The starting design is an 87-residue helical minibinder that lies against its target, an AlpA family transcriptional regulator from Pseudomonadota, mainly along the binder's third helix.

Target: MKQAVAEELARRQERRNARPTGTAQYLGVSLATLWRWHAERPDFPRARKIGPRATVWDLNEIDAWLNAQEQ

Starting design: SMRERIRELLIELYEAALEAERRGLGIDAFGSEILRAVRRHFGGELSVDDIDDIVAYPYPYFMALTTPGRDAEAARRAYFEALEELQ

The predicted pose of the binder on its target:
Amino acid sequence: MKQAVAEELARRQERRNARPTGTAQYLGVSLATLWRWHAERPDFPRARKIGPRATVWDLNEIDAWLNAQEQ
Amino acid sequence: SMRERIRELLIELYEAALEAERRGLGIDAFGSEILRAVRRHFGGELSVDDIDDIVAYPYPYFMALTTPGRDAEAARRAYFEALEELQ
Repeated sequence: MKQAVAEELARRQERRNARPTGTAQYLGVSLATLWRWHAERPDFPRARKIGPRATVWDLNEIDAWLNAQEQ
Repeated sequence: SMRERIRELLIELYEAALEAERRGLGIDAFGSEILRAVRRHFGGELSVDDIDDIVAYPYPYFMALTTPGRDAEAARRAYFEALEELQ
């Protein structure tokens, strides 16, 4: 019981990062559209570097942005 | 080497971005050019992650060139830093 709750809390705290192609797939758009939104929409989540050449988005931020677009 | 091949592709894509902007192409058309260049240089050799690492420079650079208010000089500097890292 206690261990199952702890495992669920740990999963909820895990960072949800996706690389460019994975982020585009998550949003249902092309990679070109992802980069266009990043450049053109000030409210669109910022891409982050997590290594010399590794770029990611935080999918929690993507979800928040999507919710804001719905209304 | 793999690094040199990636560097050569990125140099080609930098020039392609300038030419695409001069031609008035949109990002979808430029994106098709990026993918064709990746296939020309590497065929199917690269993972999706490797492709993502490569295209994270030409896409923002092209958008900076073609989107009012974006800092094309900052994007160019980032591009050339990536080229220098690959030497």

At one end of that helix, binder D49, D52 and D53 meet the target's R19 to T21 stretch. Further along, binder A56, Y59 and P60 gather around target W35, and the following loop reaches target A39. All structures and binding effects here come from a structure prediction model, so they are plausible estimates rather than measurements. Each candidate is compared with the baseline, the best design so far.

## Candidate 1: T67H

Binder T67, in the loop after helix 3, only grazes target A39 and E40. What does a larger histidine do here?

Result: The edit is predicted to impair binding and is dropped. H67 hydrogen-bonds to target E40 and rests against it, but binder M63 loses its own contact with E40. The new bond may not repay the displaced packing.

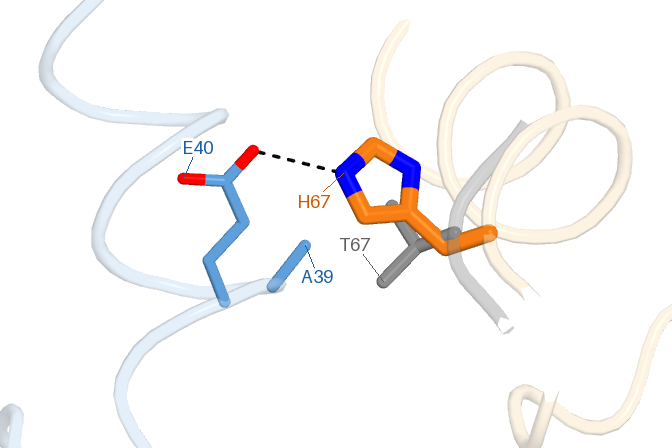
T67H beside target A39 and E40, with the old side chain gray, the new one orange and target residues blue. Throughout, dashed lines are the polar contacts of just the one model drawn; the discussion ignores those that don't recur across predictions.

## Candidate 2: Y59F

Binder Y59, on helix 3, lies against target L31, A32 and W35. Does it matter that phenylalanine lacks the hydroxyl?

Result: The edit is predicted to be tolerated, with no clear gain, so Y59 stays. F59 touches the same residues, suggesting that the ring does the work.

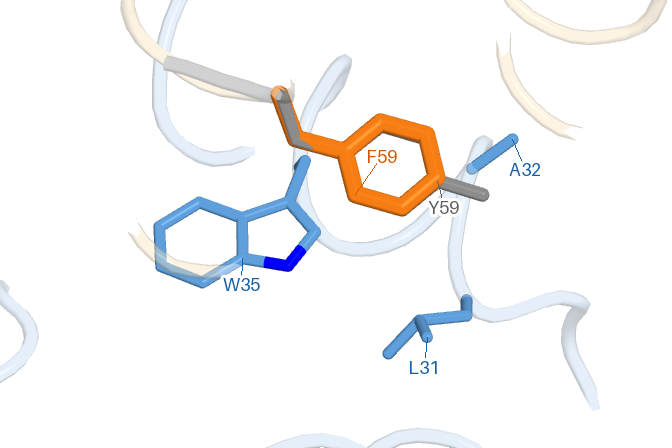
Y59F with target L31, A32 and W35.

## Candidate 3: L86D

Binder L86, near the end of helix 4, has no consistent contact with the target. What happens when it becomes a charged aspartate?

Result: Predicted binding is much weaker, and L86 is kept. The binder can no longer be placed reliably. Contacts do not explain this, though aspartate may unsettle the binder's own helix.

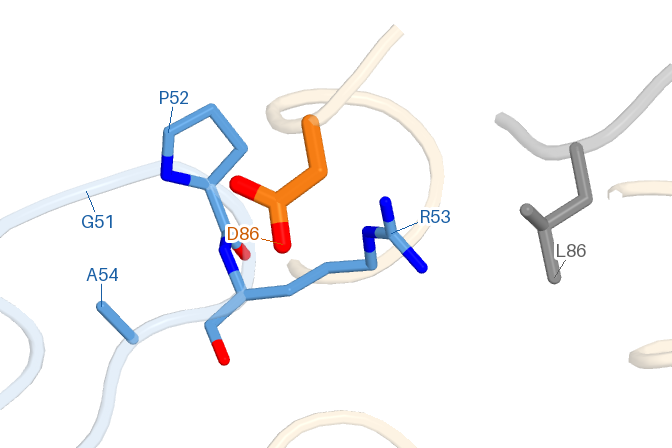
L86D laid onto the earlier design's pose, with target G51, P52, R53 and A54.

## Candidate 4: A56I

Binder A56, on helix 3, sets its methyl group against target W35. How does a larger hydrophobic side chain fare?

Result: Isoleucine is predicted to be severely damaging, so alanine remains. No dependable arrangement of the complex emerges. The space beside target W35 is probably too tight for a branched side chain.

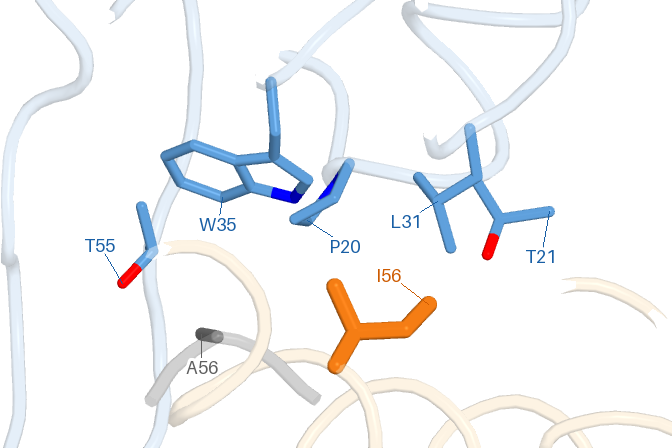
A56I among target P20, T21, L31, W35 and T55.

## Candidate 5: Y59L

The ring of binder Y59 covers target L31, A32 and W35. Can leucine, hydrophobic but not aromatic, do the same job?

Result: The edit is expected to reduce affinity sharply and is set aside. The binder's position becomes uncertain. Since phenylalanine is tolerated, this patch seems to need a broad, flat ring.

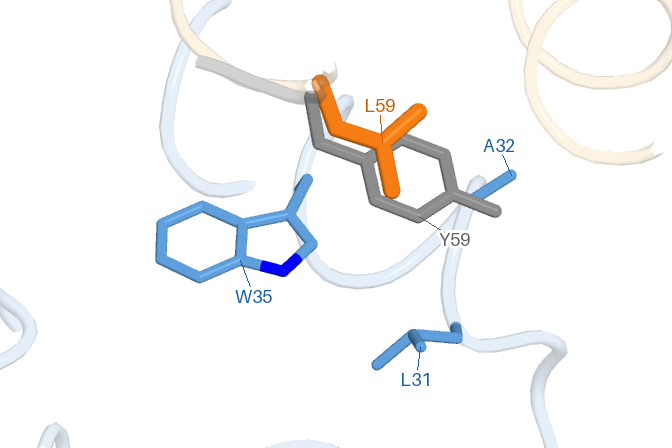
Y59L with target L31, A32 and W35.

## Candidate 6: G31E

Binder G31, on helix 2, has no side chain and no lasting target contact. What follows from putting a glutamate there?

Result: Predicted binding is stronger, and G31E enters the baseline. E31 rests on target A32 and hydrogen-bonds to its backbone. Binder D52 also gains contact with target R19, while binder A56 loses touch with target W35. The new bond likely anchors helix 2, and replacing glycine may also steady that helix.

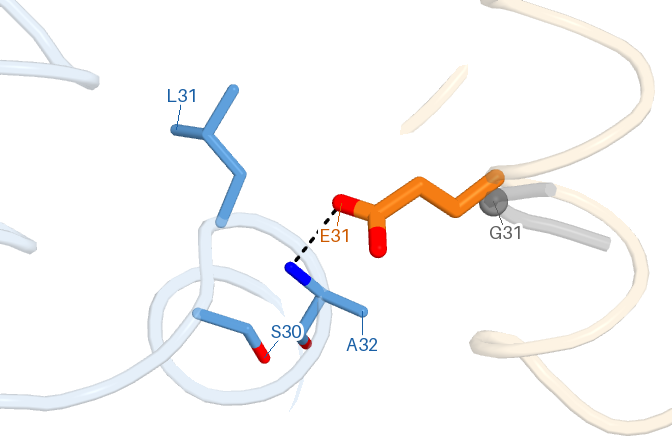
G31E with target S30, L31 and A32.

## Candidate 7: I27V

Binder I27, on helix 2, leans on target A32 and R36. Does shortening it by one carbon, to valine, make a difference?

Result: Expected affinity is about the same, and the baseline keeps I27. V27 reaches the same residues, so the extra carbon appears to add little.

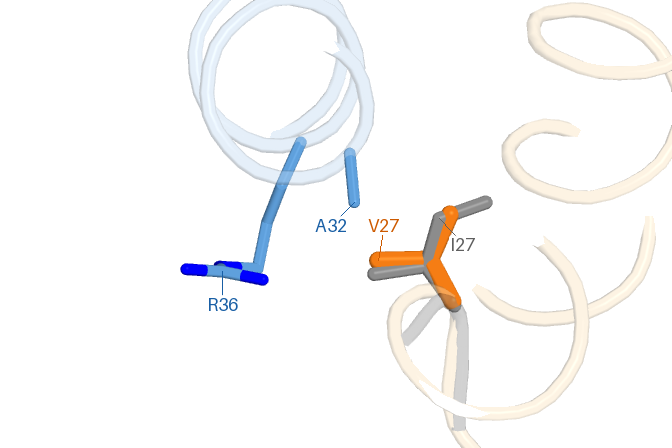
I27V with target A32 and R36.

## Candidate 8: L86R

In the current baseline, binder L86 touches target R53. How does a long, positively charged arginine behave in its place?

Result: It is predicted to impair binding greatly and is not adopted. The complex has no trustworthy pose. Repulsion from target R53 is possible, but aspartate also fares badly here, so losing the hydrophobic leucine is the simpler explanation.

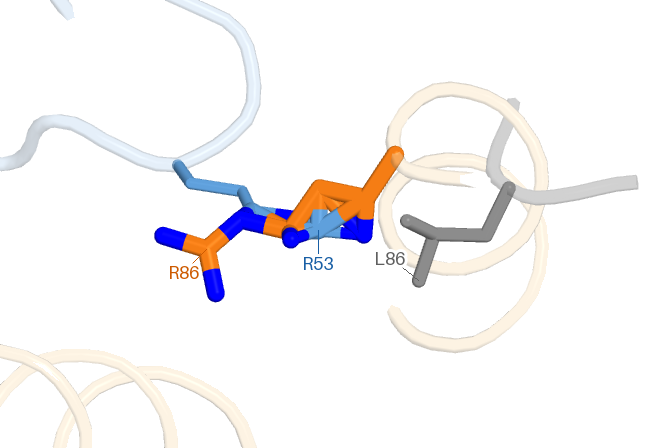
L86R with target R53.

## Candidate 9: Y57F

Binder Y57, on helix 3, lies against target K49 and hydrogen-bonds to it and to the backbone of target P52. What comes of removing this tyrosine's hydroxyl?

Result: Predicted binding is far weaker, so Y57 stays. The binder cannot be positioned with confidence. Unlike the hydroxyl at binder position 59, this one has hydrogen-bond partners, which probably accounts for the difference.

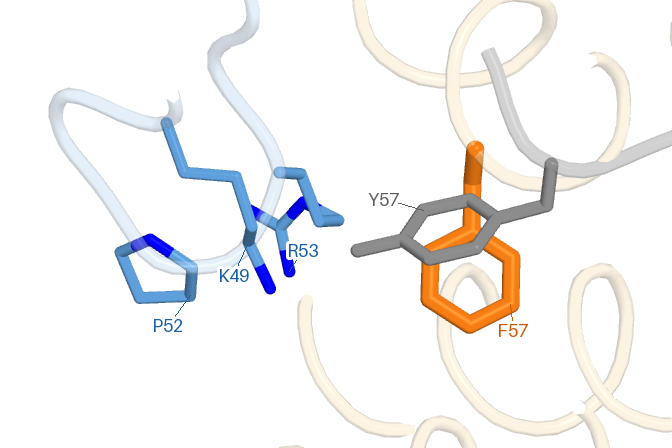
Y57F with target K49, P52 and R53.

## Candidate 10: Y57H

Histidine offers a ring that can also form hydrogen bonds. Can it take over from binder Y57 at target K49 and P52?

Result: The swap is predicted to be highly damaging and is discarded. H57 makes no persistent contact with the target, presumably because it is too short to reach where the tyrosine hydroxyl does.

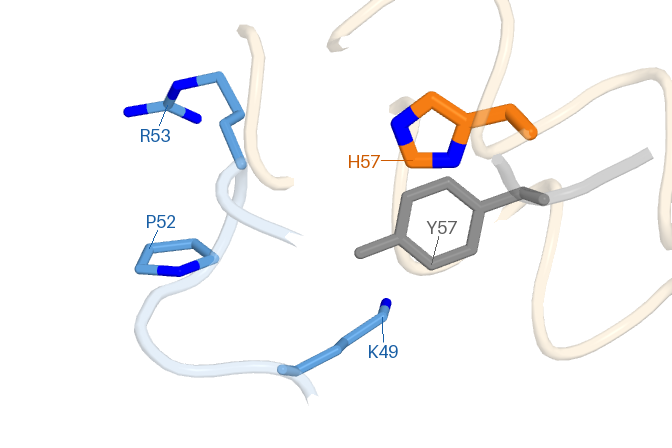
Y57H with target K49, P52 and R53.

## Candidate 11: D52V

Binder D52, on helix 3, nestles against target R19, P20 and T21, hydrogen-bonding to the backbone and side chain of T21. What does a nonpolar valine of similar size do?

Result: Valine is expected to reduce affinity greatly, and D52 is retained. No reliable pose is found. Valine cannot accept those hydrogen bonds and would likely leave the target's polar groups covered but unpaired.

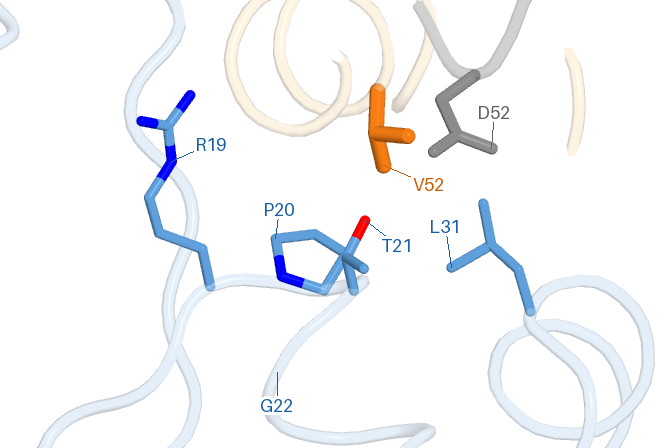
D52V with target R19, P20, T21, G22 and L31.

## Candidate 12: Y59Q

Binder Y59 still sits on target L31, A32 and W35. How does a flexible, polar glutamine compare?

Result: Predicted binding is much weaker, leaving the baseline unchanged. The binder's placement is unresolved. Glutamine, like leucine, lacks the aromatic face that this patch appears to require.

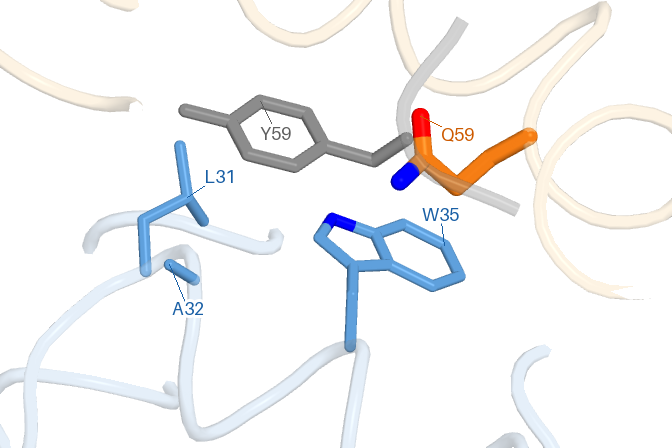
Y59Q with target L31, A32 and W35.

## Candidate 13: P60L

Binder P60 lies within helix 3, touching target W35. What is the effect of trading its rigid ring for leucine?

Result: The edit is predicted to improve binding, and the baseline becomes G31E+P60L. L60 still meets target W35. Binder D53, A56 and T67 gain contact with target A54, W35 and A39, respectively, while binder Y59 loses target A32. Leucine may fit the tryptophan better and, by restoring a backbone NH, let the helix settle more evenly.

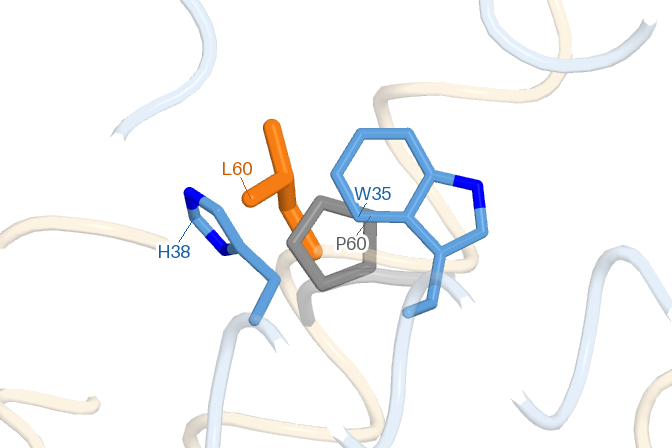
P60L with target W35 and H38.

## Candidate 14: R70K

Binder R70, in the loop, hydrogen-bonds to the backbone of target A39 and sits near the likewise positive target R46. Does lysine change the balance?

Result: Predicted binding is essentially unchanged, so R70 stays. K70 keeps the bond and presses against target A39, still close to R46. Binder D53, M63 and T67 lose contact with target A54, W35 and A39, respectively, at little apparent cost. Either long hydrogen-bond donor seems to serve.

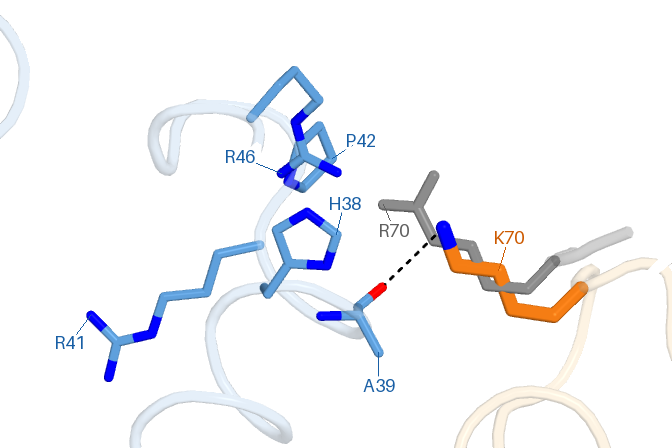
R70K with target H38, A39, R41, P42 and R46.

## Candidate 15: T67G

Binder T67 now rests on target A39 and E40. What happens when glycine removes the side chain?

Result: This is predicted to be very damaging, and T67 is kept. G67 has no stable target contact, and the interface shifts: among other changes, binder M63 trades target W35 for E40, and binder D53 leaves target A54. Given the histidine outcome too, a compact threonine may best hold the loop in shape without crowding its neighbors.

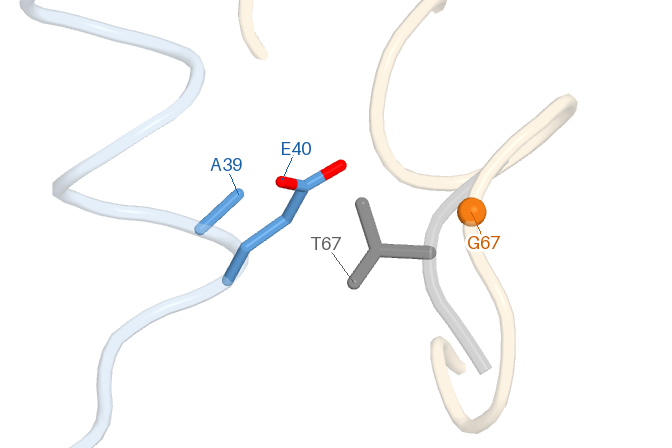
T67G with target A39 and E40.

## Candidate 16: A78E

Binder A78, on helix 4, makes no regular contact with the target. What does adding a negative charge here do?

Result: Glutamate is predicted to be tolerated without being advantageous, and is not carried forward. E78 only brushes target K49, probably too loosely for the opposite charges to matter.

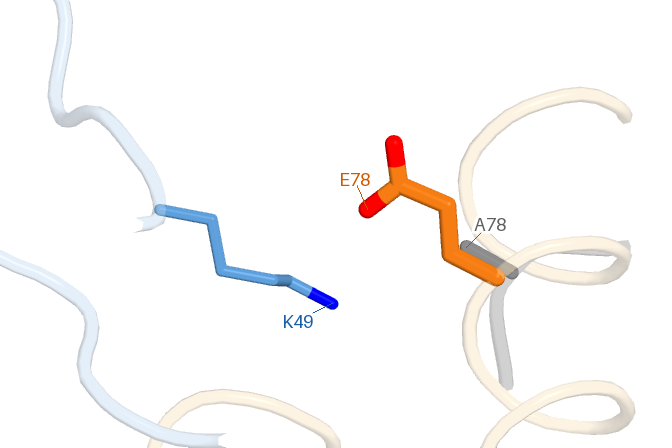
A78E with target K49.

## Candidate 17: E31F

Binder E31 touches target A32 and hydrogen-bonds to its backbone. With hydrophobic target residues nearby, how does phenylalanine fare?

Result: Expected affinity falls steeply, so E31 remains. F31 lies against target L31, A32 and W35, but the backbone bond is gone and binder I27 loses target A32 and R36. Binder D53 also loses some packing, while binder D49 and Y57 gain contacts. The bulky ring may pry helix 2 out of place.

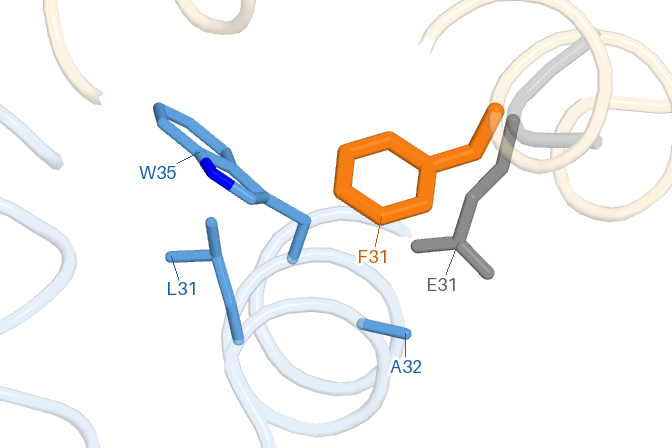
E31F with target L31, A32 and W35, the old binder laid onto the new pose.

## What the target wants

The best design is G31E+P60L, whose predicted binding is far stronger than that of the starting design.

Final design: SMRERIRELLIELYEAALEAERRGLGIDAFESEILRAVRRHFGGELSVDDIDDIVAYPYLYFMALTTPGRDAEAARRAYFEALEELQ

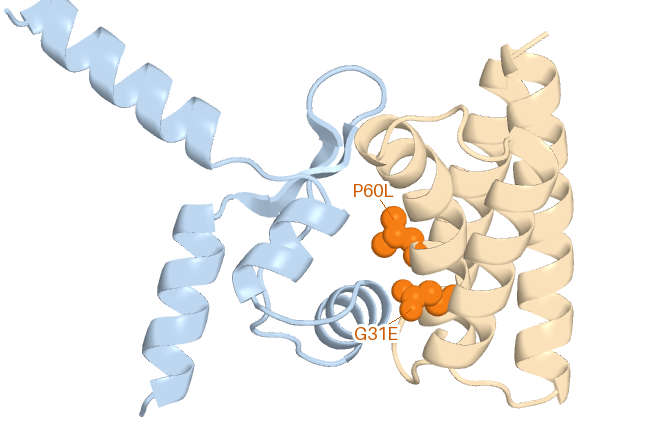
The whole final complex, with the target pale blue, the binder pale orange and the side chains changed by G31E+P60L as orange spheres.

The predictions favor a closely fitted hydrophobic center around target L31 and W35: a small alanine at binder position 56, an aromatic ring at 59 and leucine rather than proline at 60.

Around it, they favor well-placed polar groups. Binder E31 bonds to the backbone of target A32, binder D52 to target T21, and binder Y57 to target K49. Modelled salt bridges also join binder D49 and D53 to target R19, and binder D28 to target R36, although no edit tests them. Elsewhere on the binder, threonine is preferred at 67 and leucine at 86, while valine at 27, lysine at 70 and glutamate at 78 make little predicted difference.

The predictions argue against extra bulk at binder position 56, losing the ring at 59, glycine or histidine at 67, and either charge at 86. They also disfavor giving up the hydrogen bonds at 31, 52 or 57, even where the replacement offers more hydrophobic surface.